Client: The target is a putative Fis-like DNA-binding protein from Betaproteobacteria, possibly just one domain of it.

Target sequence: MKTIPIAESVRANLQKYLDDLQGIPPTNLHAMLMAAVEKPLLEFVLERTGNNQSLASQWLGIHRNTLRKKMQEQDLLL

Starting nanobody, numbered sequentially: QVQLQESGGGLVQAGGSLRLSCAASGSISKFYNGGWYRQAPGKQREFVAISQLDGIFYAGSVKGRFTISRDNAKNTVYLQMNSLEPEDTAVYYCNVFDSLDSYWGQGTQVTVSA

Here is the predicted structure of the unmutated complex.
Amino acid sequence: MKTIPIAESVRANLQKYLDDLQGIPPTNLHAMLMAAVEKPLLEFVLERTGNNQSLASQWLGIHRNTLRKKMQEQDLLL
Amino acid sequence: QVQLQESGGGLVQAGGSLRLSCAASGSISKFYNGGWYRQAPGKQREFVAISQLDGIFYAGSVKGRFTISRDNAKNTVYLQMNSLEPEDTAVYYCNVFDSLDSYWGQGTQVTVSA
Repeated sequence: MKTIPIAESVRANLQKYLDDLQGIPPTNLHAMLMAAVEKPLLEFVLERTGNNQSLASQWLGIHRNTLRKKMQEQDLLL
Repeated sequence: QVQLQESGGGLVQAGGSLRLSCAASGSISKFYNGGWYRQAPGKQREFVAISQLDGIFYAGSVKGRFTISRDNAKNTVYLQMNSLEPEDTAVYYCNVFDSLDSYWGQGTQVTVSA
């Protein structure tokens, strides 16, 4: 499986998105991109830590309360 | 994979109203954008309306007559079409942008008779 540099992937996806908008200005680009990246990040770390939020927060370098808030935003809480 | 289900099209007399619905199924971000495009026979697909998180845009030809709205609990985008004119006759396509990807519905026919 080949990987591409993250910056290259972000630029390509943003260009495609702008092309698909057909000249309509975007108004929520930051929210869309951050959510698109953060969900797989949280899913990956939660999977590898067996849904241990304390350990996952250590891997992520964020406080446990911050992790819980982000999980709510991404519909990852049970 | 996001799947779109359009409804609400049909035949209506000039001056009438229709409400189009587009329900998105599958895993979709709460930050999705939803919009409507239309295509009359022999013409290019043209923009009608789009709802972004805090931004709503309309084509000049429908502004004041059409209203886009969304119900995020149902992942559904609506287009309320009032004061319909024969020139509004077209296939209306729902368009959803999620995670920068574009999804299109199959289209619903709107026919406005004089």

Consultant: All structures and changes in binding here are computed, and none has been confirmed by measurement.

Client: What does D54K do in the nanobody's CDR2?

Consultant: Asp54 only grazes target Thr27. The mutant ranks about level with the start, which remains the working design. Lys54 makes a backbone hydrogen bond with Thr27, apparently without benefit.

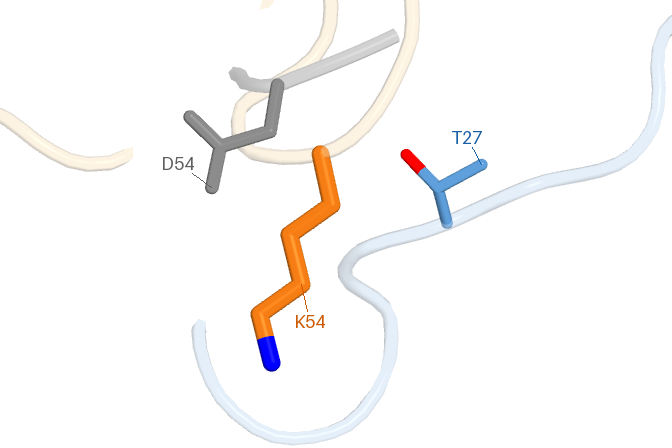
D54K beside target Thr27, with the old side chain gray, the new one orange and target residues blue. Here and below, any dashes link polar atoms that lie close in one sampled model; some don't hold up in repeat predictions, and the text doesn't count them.

Client: And N33Q+F57L?

Consultant: Asn33 in CDR1 hydrogen-bonds to target Tyr17 and Asn28, while Phe57 in CDR2 rests on target Ile24, Pro25 and Thr27. Predicted binding is essentially unchanged, so neither mutation is kept. The mutant's placement is too uncertain to interpret.

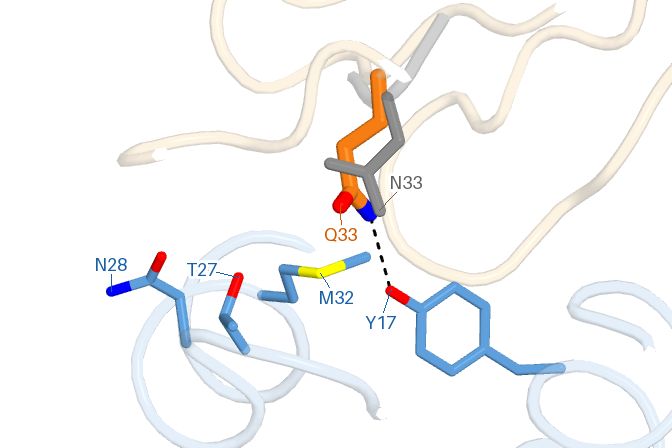
N33Q with target Tyr17, Thr27, Asn28 and Met32.

Client: What about D54K+F97Y?

Consultant: Besides Asp54 near target Thr27, this changes Phe97 in CDR3, which lies against target Tyr17, Asp20 and Leu21. The pair is expected to enhance affinity and becomes the working design. Tyr97 packs against target Tyr17 and Met32 and hydrogen-bonds to Asp20, while binder Tyr32 and Leu100 also reach Met32. Since D54K alone was neutral, F97Y probably makes the difference, perhaps by offering a hydroxyl to a nearby carboxylate.

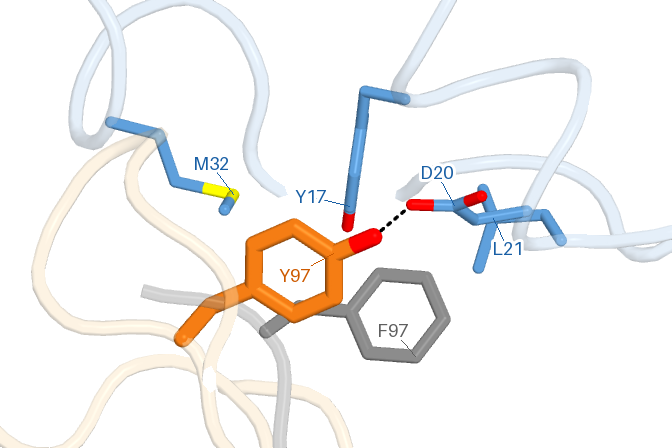
F97Y with target Tyr17, Asp20, Leu21 and Met32.

Client: How does F57Y+S99I+L100F fare?

Consultant: Phe57 covers the target's Ile24 loop. In CDR3, Ser99 meets target Ala35 and Ala36, and Leu100 sits among target Leu14, Tyr17, Met32 and Leu33. The mutant is predicted to bind worse and is dropped. No reliable arrangement emerges. Larger side chains might crowd the target's helices, but no single mutation can be blamed.

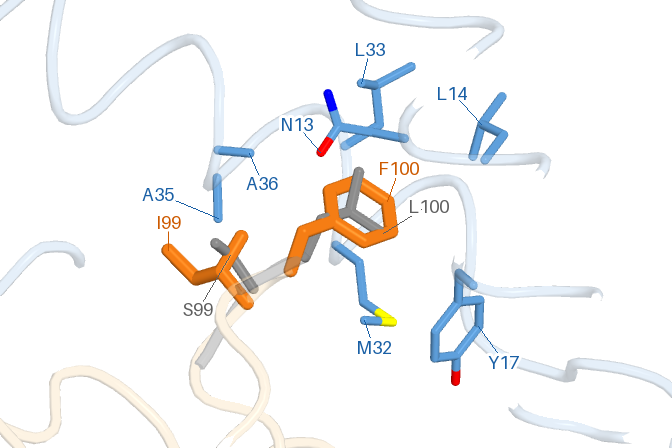
L100F and S99I with target Asn13, Leu14, Tyr17, Met32, Leu33, Ala35 and Ala36.

Client: Suppose we take F57S alone?

Consultant: That removes the ring lying on target Ile24, Pro25 and Thr27. The ranking hardly moves, and Phe57 stays. Ser57 touches only Ile24, suggesting that broad coverage of this loop is dispensable.

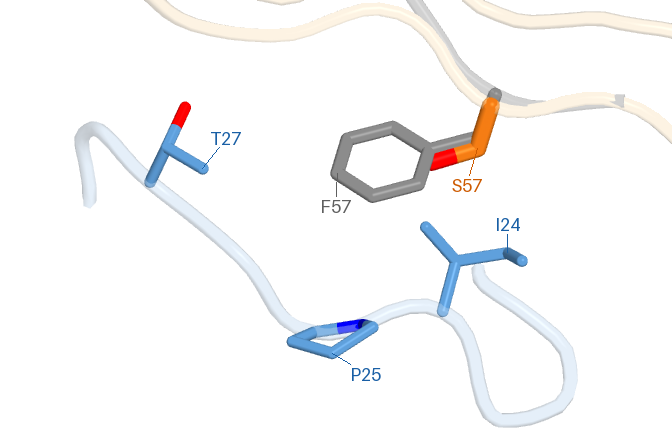
F57S with target Ile24, Pro25 and Thr27.

Client: What happens with L53S+K54N+Y97R?

Consultant: In CDR2, Leu53 leans on target Asn28 and Lys54 has its backbone bond with target Thr27; Tyr97 bonds to target Asp20. The prediction is roughly a tie, so the working design stands. Ser53 hydrogen-bonds to Asn28, Asn54 touches Thr27, and Arg97 forms a salt bridge with Asp20 while still packing against target Tyr17 and Met32. Losses elsewhere, including binder Asn33's bond to Asn28, may offset these gains.

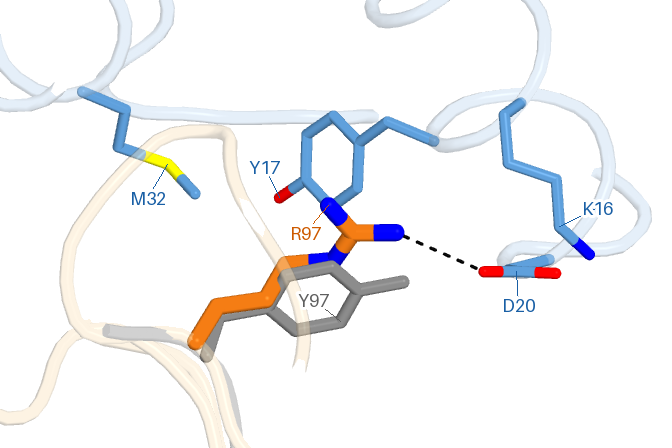
Y97R with target Lys16, Tyr17, Asp20 and Met32.

Client: And Y32I+L100V?

Consultant: Tyr32 in CDR1 lies across target Ala31, Met32 and Ala35, and Leu100 occupies the hydrophobic patch around target Leu14 and Leu33. This mutant comes out behind in the prediction and is discarded. Its docking is uncertain, though the shorter valine might fill that patch poorly.

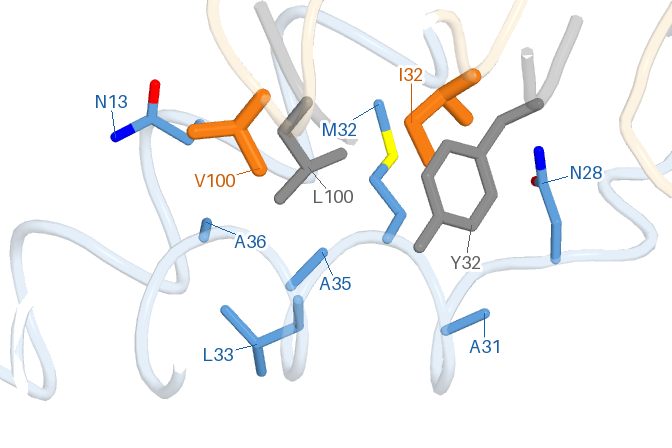
L100V and Y32I with target Asn13, Asn28, Ala31, Met32, Leu33, Ala35 and Ala36.

Client: What about Y32F?

Consultant: It removes the hydroxyl from the ring on target Ala31, Met32 and Ala35. Little change in affinity is expected, and Tyr32 is retained. Phe32 has no lasting target contact, but new hydrogen bonds, from binder Gln52 to target Tyr17 and binder Tyr97 to target Lys16, may compensate.

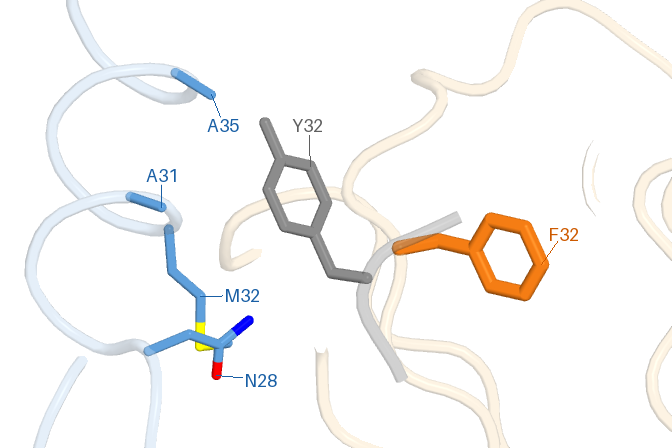
Y32F with target Asn28, Ala31, Met32 and Ala35.

Client: How about S27D+S29Y+F57Y?

Consultant: Both CDR1 serines brush target Lys39, Ser29 also skims target Gln74, and Phe57 sits on the Ile24 loop. The combination ranks lower and is set aside. Asp27 finds no stable partner, Tyr29 packs against target Ala35, Lys39 and Gln74, and Tyr57 keeps Ile24 and Pro25 but loses Thr27. These contacts don't clearly explain the drop. F57Y has now appeared in two lower-ranking mutants, though never alone.

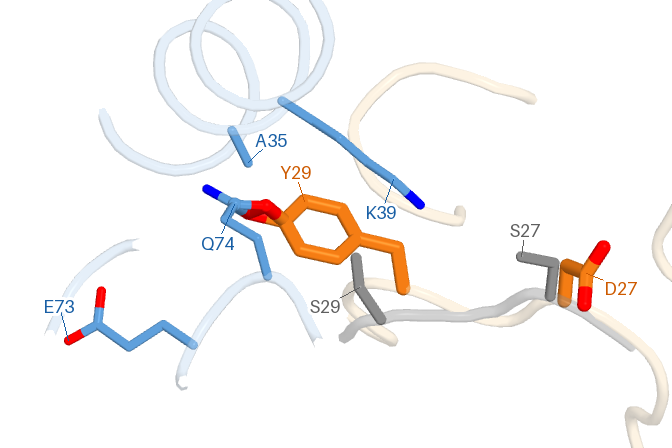
S29Y and S27D with target Ala35, Lys39, Glu73 and Gln74.

Client: What does F57W do?

Consultant: It enlarges the ring over target Ile24, Pro25 and Thr27. The two designs rank alike, so Phe57 remains. Trp57 touches the same residues. With serine also neutral, size seems to matter little here.

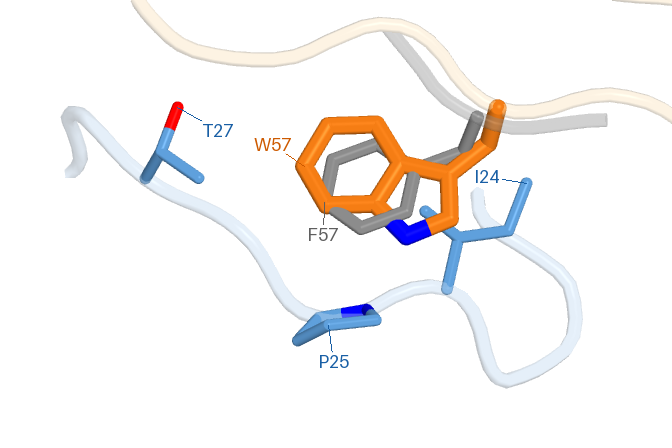
F57W with target Ile24, Pro25 and Thr27.

Client: And S29T+L53E+S102G?

Consultant: Ser29 is just within reach of target Lys39 and Gln74, Leu53 contacts target Asn28, and Ser102 in CDR3 grazes target Lys16 and Asp20. Predicted binding holds steady, and nothing is carried forward. Thr29 hydrogen-bonds to Lys39, Glu53 still meets Asn28, and Gly102 has no steady contact. These peripheral changes may be minor or may cancel.

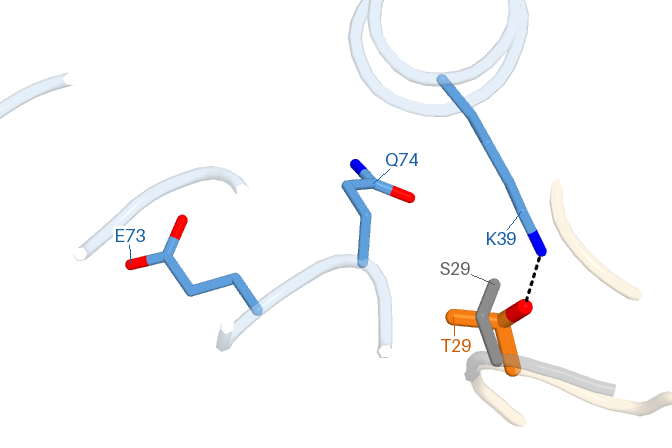
S29T with target Lys39, Glu73 and Gln74.

Client: Where does L53V+Y97P+S99D land?

Consultant: Leu53 touches target Asn28, Tyr97 engages target Tyr17, Asp20 and Met32, and Ser99 faces target Ala35 and Ala36. The mutant is predicted to bind far worse and is rejected. It has no dependable modelled placement. Proline could distort CDR3, and aspartate would put a charge against a nonpolar surface, but their effects cannot be separated.

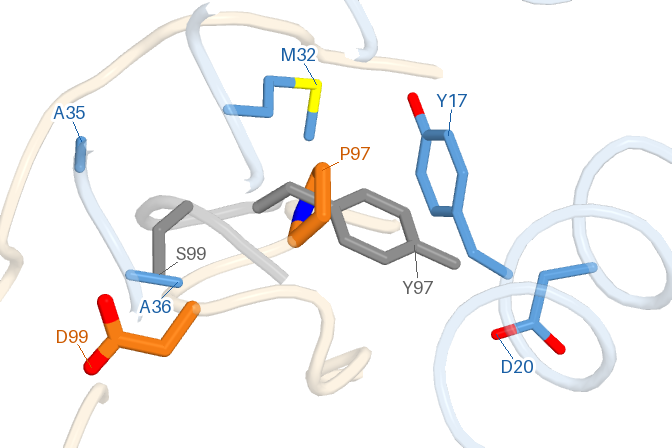
Y97P and S99D with target Tyr17, Asp20, Met32, Ala35 and Ala36.

Client: What about S102T?

Consultant: Ser102 makes only glancing contact with target Lys16 and Asp20. The mutant ranks much the same and is not adopted. Thr102 just reaches Lys16, so this position probably contributes little.

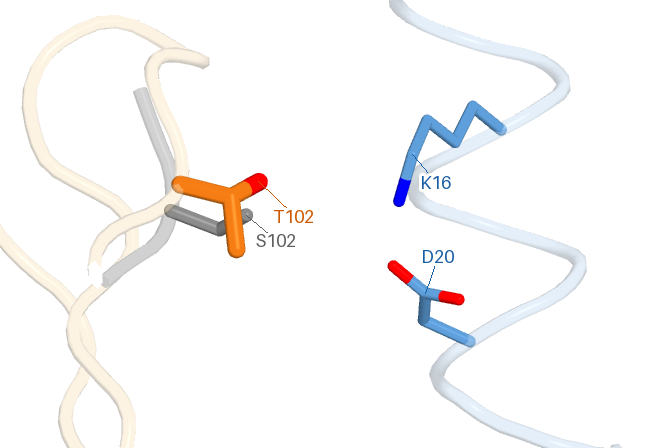
S102T with target Lys16 and Asp20.

Client: And S29T+Y32M?

Consultant: Ser29 borders target Lys39 and Gln74, while Tyr32 covers target Ala31, Met32 and Ala35. The prediction favors neither design, so we keep the working one. Thr29 again bonds to Lys39, and the new methionine packs against target Ala31 and Met32. A flexible nonpolar chain can apparently stand in for the ring.

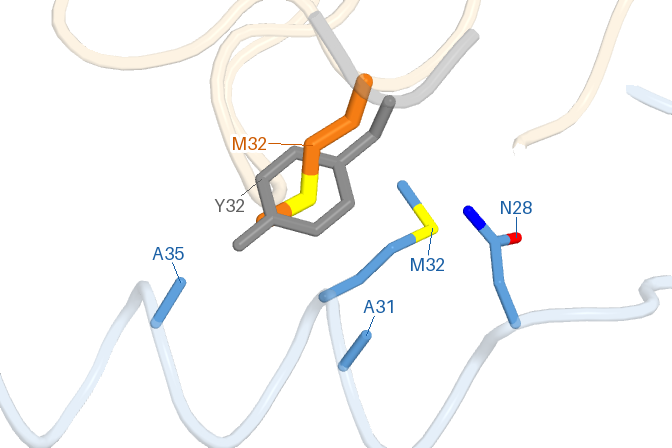
Y32M with target Asn28, Ala31, Met32 and Ala35.

Client: How does S27V+Y97V compare?

Consultant: Ser27 skims target Lys39, and Tyr97 combines packing with its bond to target Asp20. Expected affinity is about the same, and neither mutation is kept. Val27 stays marginal, while Val97 packs against target Tyr17 and Met32 without the bond. That tempers the hydroxyl explanation: packing against Met32, shared by tyrosine, arginine and valine but not the original phenylalanine, may matter more.

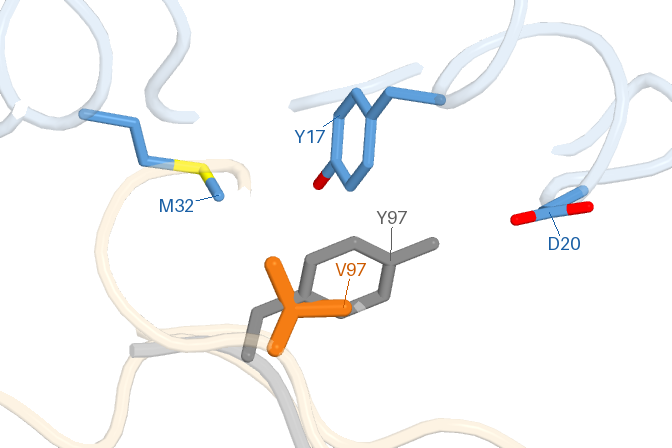
Y97V with target Tyr17, Asp20 and Met32.

Client: What happens with S29T+N33D+S99A?

Consultant: Ser29 lies near target Lys39 and Gln74. Asn33 bonds to target Tyr17 and Asn28 and touches Met32, and Ser99 meets target Ala35 and Ala36. This mutant comes out ahead in the prediction and becomes the working design. Thr29 bonds to Lys39, Asp33 both bonds to and packs against Tyr17, and Ala99 keeps the alanine contacts. Carboxylate is a good acceptor for a tyrosine hydroxyl, and a methyl suits a nonpolar face. Earlier S29T mutants were neutral, hinting at the other two mutations, but neither is isolated.

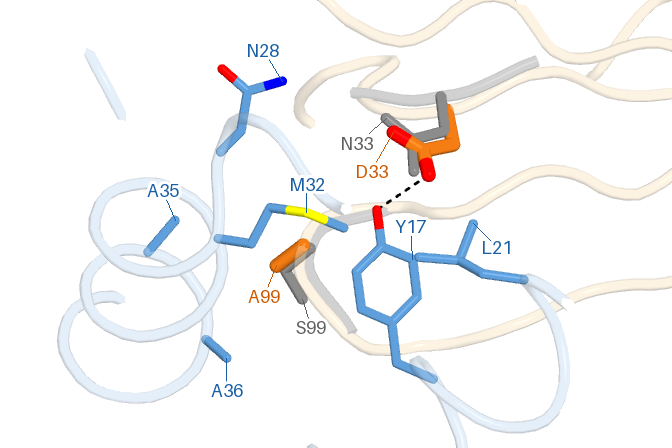
N33D and S99A with target Tyr17, Leu21, Asn28, Met32, Ala35 and Ala36.

Client: And G34D?

Consultant: Gly34 in CDR1 has no stable contact with the target. The mutant ranks higher and is carried forward. Asp34 has none either, but binder Ile50 now packs against target Leu21, Lys54 against target Thr27, and Tyr97 against target Asp20. The effect may be indirect, through the nanobody's shape or charge; the contacts don't settle it.

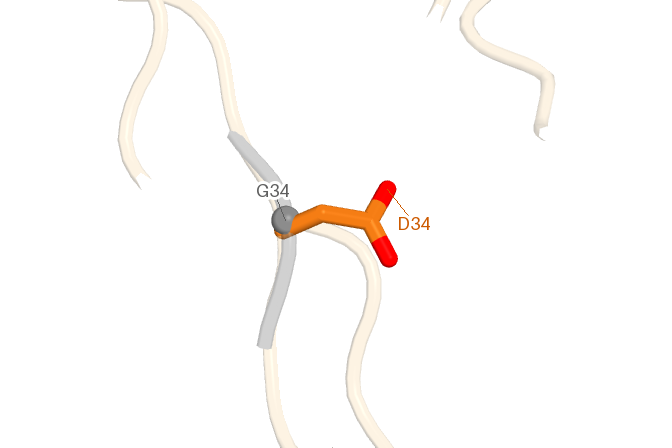
G34D, with no target residue close enough to be drawn.

Client: Which design is best overall?

Consultant: That last one, carrying S29T+N33D+G34D+D54K+F97Y+S99A. It is predicted to bind far better than the start, with a confidently modelled interface.

Final sequence: QVQLQESGGGLVQAGGSLRLSCAASGSITKFYDDGWYRQAPGKQREFVAISQLKGIFYAGSVKGRFTISRDNAKNTVYLQMNSLEPEDTAVYYCNVYDALDSYWGQGTQVTVSA

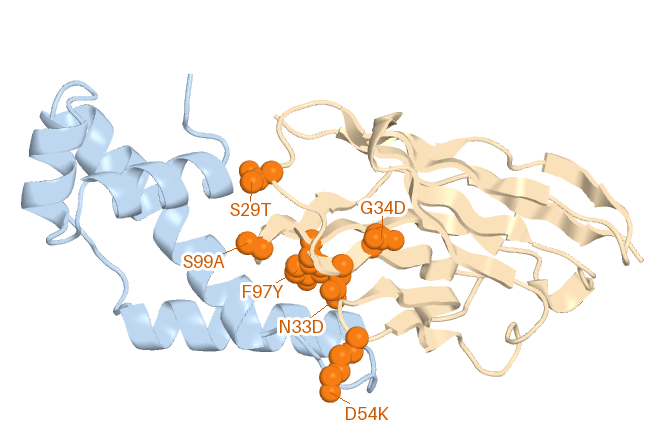
The whole final complex, with the target pale blue, the binder pale orange and side chains that differ from the start as orange spheres.

Client: So what does this target want from a binder?

Consultant: The predictions favor nonpolar packing on its helices, with polar partners alongside. Binder Leu100 fills the patch of target Leu14, Tyr17, Met32, Leu33 and Ala36. Small Ala99 faces target Ala35 and Ala36, and Tyr32 covers target Ala31 and Met32. Position 97 seems to need a side chain that packs against target Tyr17 and Met32, with tyrosine also bonding to Asp20. Binder Asp33 and Thr29 supply hydrogen bonds to target Tyr17 and Lys39, and Asp34 is favored without direct contact.

The target's Gln22 to Asn28 loop is held by binder Arg45, Phe47 and Gln52, which were never varied, while nearby positions 53, 54 and 57 accept several substitutions.

The changes to avoid are proline at 97, bulk or negative charge at 99, phenylalanine or valine at 100, and possibly tyrosine at 57. Each ranked worse only in combination, so those warnings are tentative.